The target is a VOC domain-containing protein from Halobacillus, possibly a single domain of it.

Target sequence: MKVHHLGVPVEELTSSVDIYERLGFQVVKRFTLGEEKIAFMEKNEWLVELIESPDSLQGHICLEVKDASEIPAEAVWIEGPFRMDDWSSSFYQLGEEVIEWLIVEETKRG

Starting minibinder: SPRLNAMMMRLLRQLLNLFMEAAQDGDEESVDIALELYQQTASAETEAEVDAVHRKMEALQRKRAQ

This is the structural model for those sequences.
Amino acid sequence: MKVHHLGVPVEELTSSVDIYERLGFQVVKRFTLGEEKIAFMEKNEWLVELIESPDSLQGHICLEVKDASEIPAEAVWIEGPFRMDDWSSSFYQLGEEVIEWLIVEETKRG
Amino acid sequence: SPRLNAMMMRLLRQLLNLFMEAAQDGDEESVDIALELYQQTASAETEAEVDAVHRKMEALQRKRAQ
Repeated sequence: MKVHHLGVPVEELTSSVDIYERLGFQVVKRFTLGEEKIAFMEKNEWLVELIESPDSLQGHICLEVKDASEIPAEAVWIEGPFRMDDWSSSFYQLGEEVIEWLIVEETKRG
Repeated sequence: SPRLNAMMMRLLRQLLNLFMEAAQDGDEESVDIALELYQQTASAETEAEVDAVHRKMEALQRKRAQ
């Protein structure tokens, strides 16, 4: 599996975007989902999701897998699926950690 | 293996925390190193590989503490 993005909670999105721009990231998508303001920022092939949320105390990691069989069998589903563009993801408990596993939907024309 | 998966996810959490701290400090070098260590951890196939990444993370933490 590989890292798809890092979810980073921030107190104020605009100032955090400036911080990440100074670190060499650029905004590639910015939108609101419910009450959360979100910016996806990219540096080279790395993707960081900045999430403005007053209740989010902890970041998360999103890992990309080819299909659900690559998700560890011992992981316990918490929430999802969430769909965006060509992918879907869900959150799981694995031990004491919460991980987002994402599947990029393949478009196969058979 | 379940043990390998648990080791990987714990290390990824620690790297995320380090990344967020380094980003908040404006420490671009540490941000870039933390990102590289994430990918190495996610790509690890053995416990020894995860342990090697863990040692690199600890070295970065010591360097930042100076």

Every structure and binding outcome described here is a computational prediction rather than a measurement.

Q: How is predicted binding affected by glutamine in place of the binder's Arg10?

A: It isn't, really. Arg10, on the first helix, only grazes target Glu97, and glutamine finds no lasting partner, so there seems little to lose. The starting design remains the template, the best design so far, on which each candidate is built.

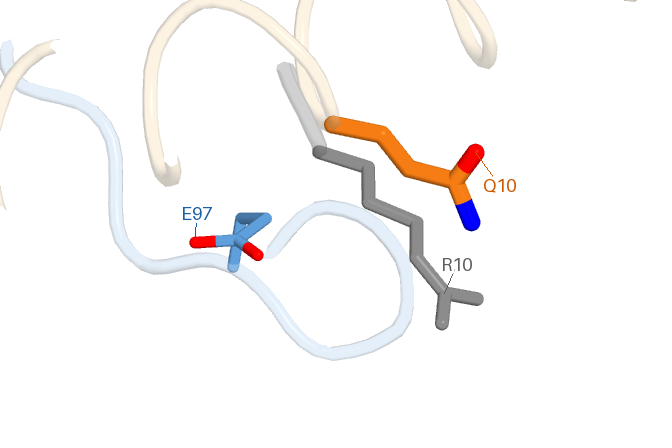
Glutamine in place of Arg10 near target Glu97, with the old side chain gray, the new one orange and target residues blue. Here and below, any dashes link polar atoms that lie close in one sampled model; some don't hold up in repeat predictions, and the text doesn't count them.

Q: Is predicted binding diminished with lysine in place of Pro2, methionine in place of Ala23 and leucine in place of Gln39?

A: Yes, diminished. Lys2 gives up proline's contact with target Glu74, while Leu39, on the second helix, still rests on target Trp46. Met23 reaches beyond target Tyr20 to Leu23 and Phe25, but binder Val31 loses that phenylalanine. No single substitution can be blamed, and none is kept.

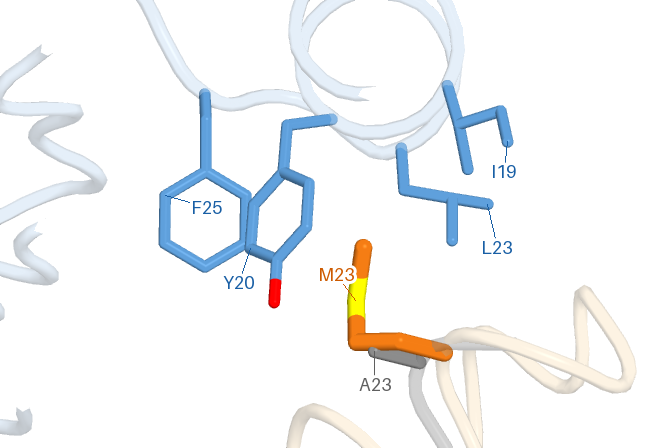
Methionine in place of Ala23, with target Ile19, Tyr20, Leu23 and Phe25.

Q: With phenylalanine in place of Met9, asparagine in place of Arg10 and lysine in place of Val31, is the binder expected to hold on more tightly?

A: Seemingly not; its grip loosens greatly, and no reliable bound arrangement emerges. In the template, Met9 nestles among target Met1, Leu63, Leu94, Glu97, Ile99 and Trp101, and Val31 meets target Leu23 and Phe25. A rigid ring in the first site or a charge in the second could be responsible.

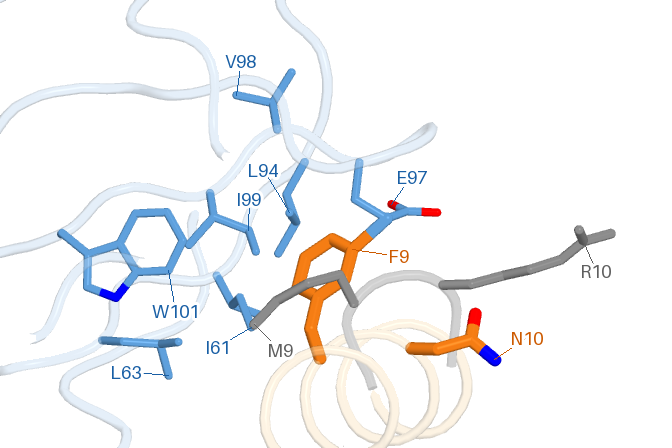
Phenylalanine in place of Met9 and asparagine in place of Arg10, with target residues including Leu63, Glu97, Ile99 and Trp101.

Q: How is modelled binding affected by leucine in place of Met9, glutamine in place of Arg10 and leucine in place of Ala23?

A: Hardly at all, so the template stays. Leu9 retains only target Met1 and Ile99, and Gln10 has no stable partner. Binder Leu23 adds target Leu23 to its contact with Tyr20, and binder Met8 picks up target Met1. These gains may offset the thinner packing at position 9.

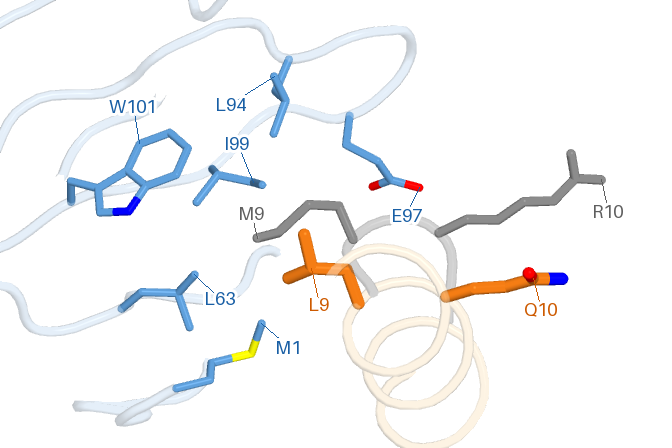
Leucine in place of Met9 and glutamine in place of Arg10, with target residues including Met1, Glu97 and Ile99.

Q: Is computed binding diminished with glutamine in place of Met20?

A: No, it is undiminished, though not improved enough to adopt. Both side chains lie against target Val8, suggesting that this first-helix site accepts a polar tip. Binder Gln39 also gains a hydrogen bond to the backbone of target Val3.

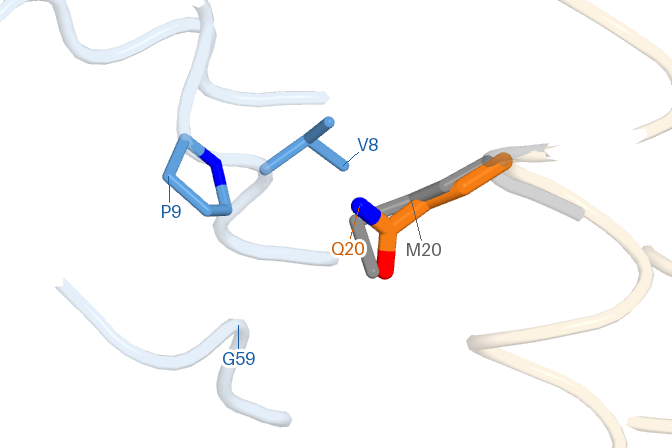
Glutamine in place of Met20, with target Val8, Pro9 and Gly59.

Q: Does a candidate with tyrosine in place of Leu16, aspartate in place of Glu28 and isoleucine in place of Gln39 hold on more tightly in the prediction?

A: Seemingly not; its grip is far looser. Tyr16 keeps target Leu6 and Gly59 but loses His60, and nearby binder Phe19 parts from target Phe25 and Val48, perhaps displaced by the added bulk. The shorter Asp28 loses the salt bridge to target Lys43, while Ile39 still meets target Trp46. The candidate is dropped.

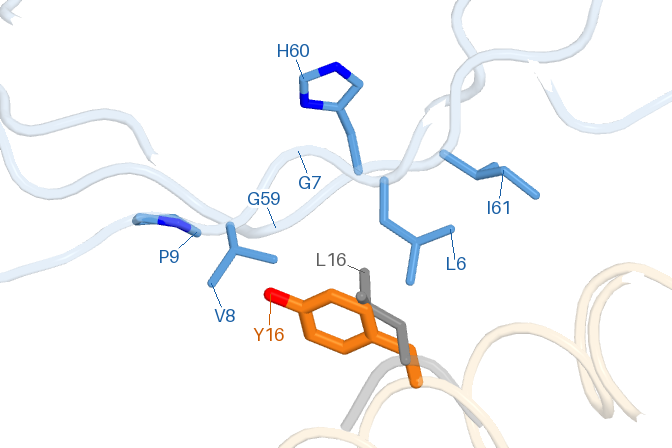
Tyrosine in place of Leu16, with target residues including Leu6, Gly59 and His60.

Q: How is predicted binding affected by serine in place of Pro2?

A: It isn't, really. The contact with target Glu74 disappears, so this touch at the start of the first helix appears dispensable. The template is unchanged.

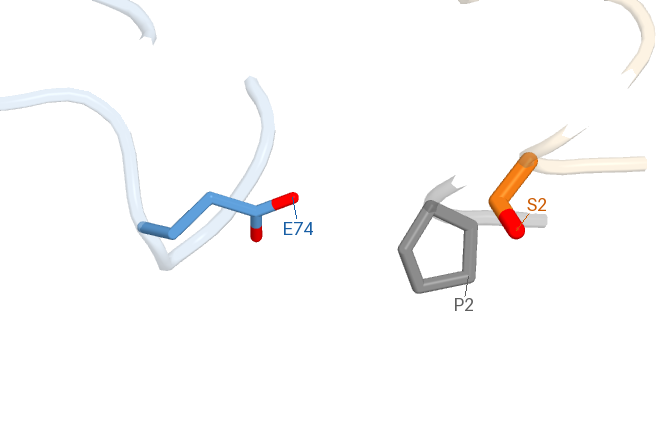
Serine in place of Pro2, with target Glu74.

Q: Is modelled binding diminished with leucine in place of Arg13?

A: No; it is greatly enhanced. Arginine forms a salt bridge with target Glu97. Leucine gives that up but still lies against Glu97 and also reaches target Ile61. Elsewhere, binder Met8 gains target Met1 and binder Tyr38 gains target Trp46. A shorter, uncharged side chain probably lets the first helix settle better. This candidate becomes the template.

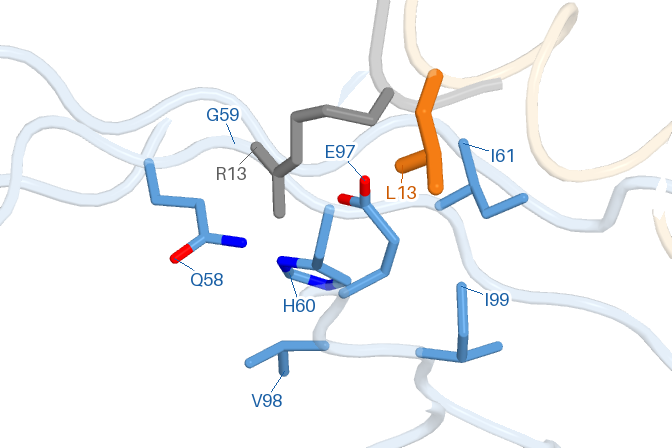
Leucine in place of Arg13, with target residues including Ile61 and Glu97.

Q: With tyrosine in place of Ala23, phenylalanine in place of Tyr38 and asparagine in place of Ala42, is the binder predicted to hold on more tightly?

A: Seemingly not; its grip loosens sharply. Tyr23 spreads over target Val10, Ile19 and Tyr20 and hydrogen-bonds to Ser16, and Asn42 reaches target Trp46. However, Phe38 loses target Val3, binder Phe19 loses target Leu6, and binder Glu28 loses its salt bridge. The larger side chains may prop the helices out of position. The template stands.

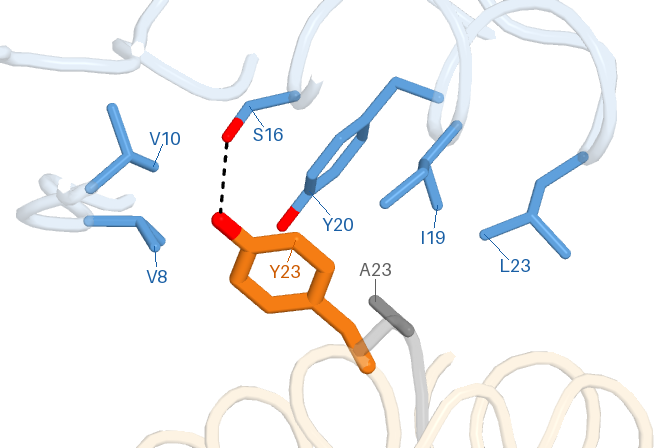
Tyrosine in place of Ala23, with target residues including Val10, Ser16, Ile19 and Tyr20.

Q: How is computed binding affected by phenylalanine in place of Asn5, proline in place of Leu13 and arginine in place of Leu35?

A: Very negatively, so none is kept. Phe5 gains packing against target Met1 and Pro72, but Pro13 loses target Ile61, and proline tends to disrupt a helix. Arg35 still meets target Trp46 while bringing charge to a largely nonpolar patch. Either of these last substitutions could explain the fall.

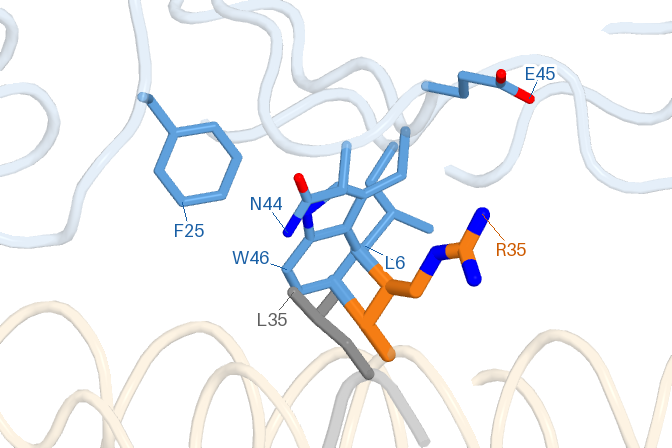
Arginine in place of Leu35, with target residues including Leu6, Phe25 and Trp46.

Q: Is predicted binding diminished with glutamine in place of Leu13, glutamine in place of Met20 and isoleucine in place of Tyr38?

A: No; it is enhanced. Gln13 trades target Ile61 for Gln58, keeps Glu97 and hydrogen-bonds to the backbone of Gly59, which leucine's side chain cannot do. Gln20 stays on target Val8, and Ile38 keeps target Leu6 and Trp46 while releasing Val3. Binder Asn5 regains a hydrogen bond to target Glu74. The credit cannot be divided, and all three substitutions enter the template.

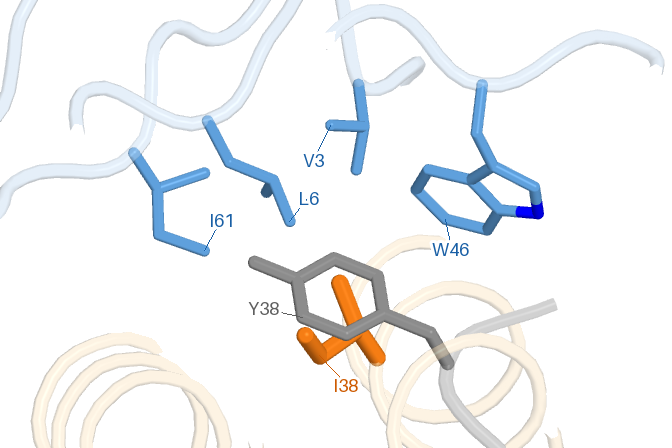
Isoleucine in place of Tyr38, with target Val3, Leu6, Trp46 and Ile61.

Q: Is a candidate with serine in place of Ala6, methionine in place of Leu16 and tyrosine in place of Asp32 expected to hold on more tightly?

A: Seemingly not; its grip loosens, and it is set aside. Ser6, like alanine, only brushes target Leu94, and Met16 loses target His60. Tyr32 hydrogen-bonds to target Lys43 and the backbone of Leu23, but the salt bridges from binder positions 28 and 32 to Lys43 vanish. Hydrogen bonds may be a poor exchange for that charge pairing.

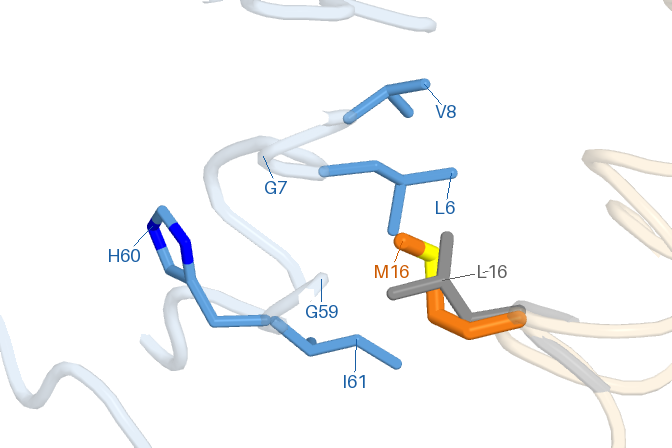
Methionine in place of Leu16, with target residues including Leu6, Gly59, His60 and Ile61.

Q: How is modelled binding affected by phenylalanine in place of Leu12, leucine in place of Gln20 and leucine in place of Ile38?

A: Negatively, so the template stays. Phe12 keeps target Ile61 and Leu63, and Leu20 keeps target Val8, but Leu38 loses target Trp46. Binder Gln13 also loses its hydrogen bond to the target backbone, possibly because the neighbouring ring shifts the helix.

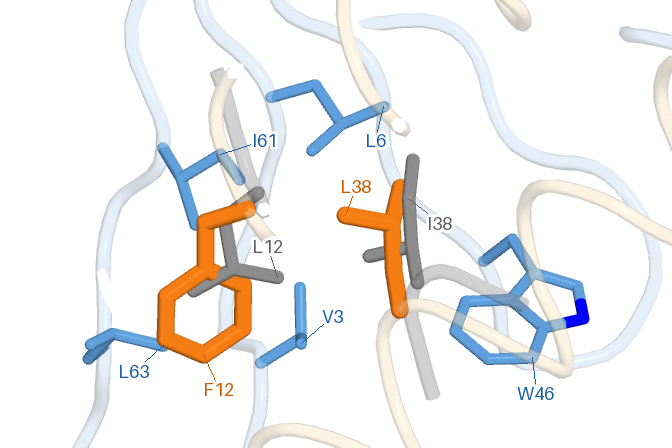
Leucine in place of Ile38 and phenylalanine in place of Leu12, with target residues including Leu6, Trp46, Ile61 and Leu63.

Q: Is computed binding diminished with methionine in place of Ile38?

A: No, it is undiminished, and the template is retained. Met38 keeps target Leu6 but loses Trp46, while binder Gln39 gains a hydrogen bond to the backbone of target Val3. The Trp46 contact from position 38 therefore looks replaceable.

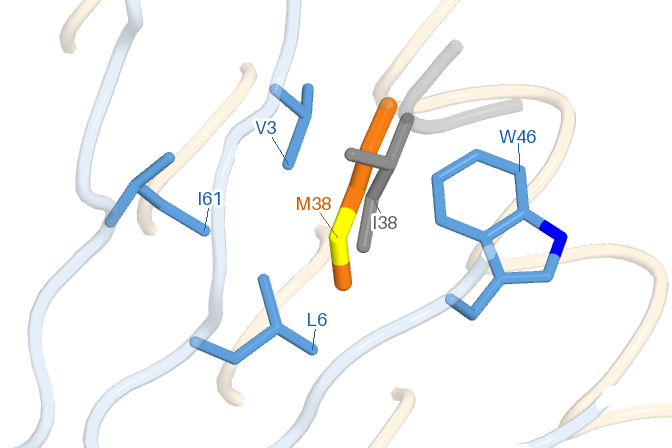
Methionine in place of Ile38, with target Val3, Leu6, Trp46 and Ile61.

Q: With phenylalanine in place of Gln13, glutamate in place of Asp27 and glutamate in place of Asp32, is the binder predicted to hold on more tightly?

A: Seemingly not; its grip stays similar, and nothing is adopted. Phe13 keeps only target Glu97, the loop residue Glu27 still just skims target Leu23, and Glu32 preserves the salt bridge to target Lys43. New hydrogen bonds from binder Gln39 to the target backbone at Met1 and Val3 may compensate for the lost bond to Gly59.

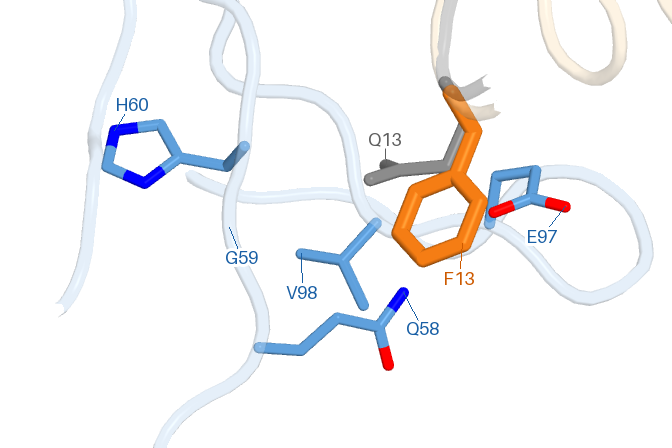
Phenylalanine in place of Gln13, with target residues including Gln58, Gly59 and Glu97.

Q: How is predicted binding affected by lysine in place of Asn5, asparagine in place of Arg10 and methionine in place of Gln39?

A: It isn't, really, so the template holds. Lys5 loses the hydrogen bond to target Glu74 and only grazes Pro72, Asn10 gains a hydrogen bond to target Glu97, and Met39 stays on target Trp46. These peripheral changes may roughly cancel.

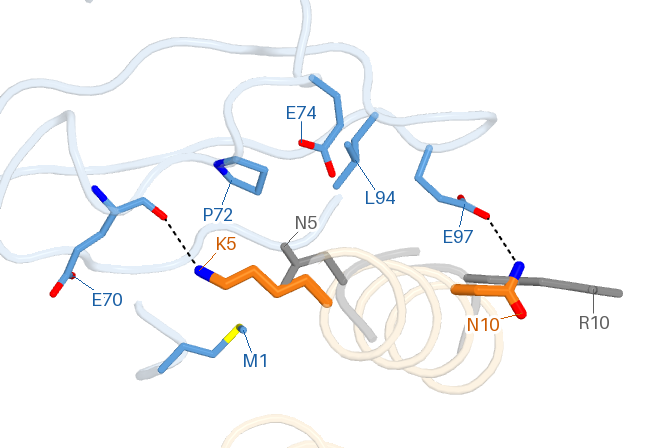
Lysine in place of Asn5 and asparagine in place of Arg10, with target residues including Pro72, Glu74 and Glu97.

The best design overall carries glutamine in place of Arg13, glutamine in place of Met20 and isoleucine in place of Tyr38. It is predicted, with a confidently modelled interface, to bind far better than the start.

Final sequence: SPRLNAMMMRLLQQLLNLFQEAAQDGDEESVDIALELIQQTASAETEAEVDAVHRKMEALQRKRAQ

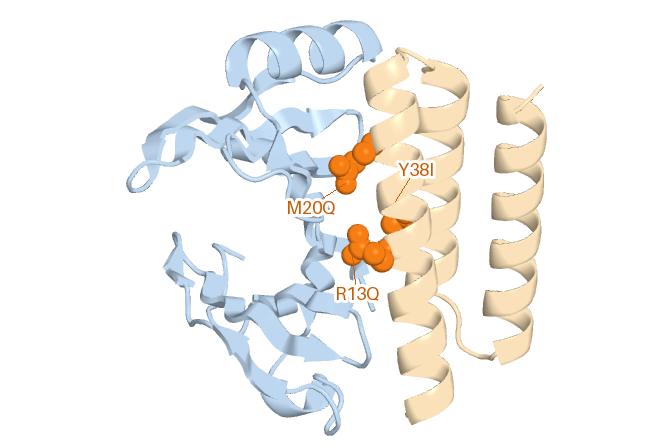
The final complex, with the target pale blue, the binder pale orange and side chains that differ from the start as orange spheres.

Against this target, the predictions favor two helices presenting a mostly nonpolar face. On the first, binder Met9, Leu12, Leu16 and Phe19 cover a surface that includes target Leu6, Tyr20, Phe25, Ile61, Leu63 and Ile99. On the second, Val31 meets target Leu23, and Leu35 and a medium-sized nonpolar residue at 38 cover the patch around target Trp46 and Leu6.

Position 13 gives the clearest lesson: the predictions favor an uncharged, helix-compatible side chain such as leucine or glutamine over arginine, despite arginine's salt bridge. They also appear to favor acidic residues at 28 and 32, facing target Lys43. Binder positions 2, 10 and 20 tolerate change.

The predictions caution against rings at 9, 12, 16 and 23, proline at 13, positive charge at 31 and 35, and shortening Glu28. Each appears only alongside other substitutions, so these warnings are tentative.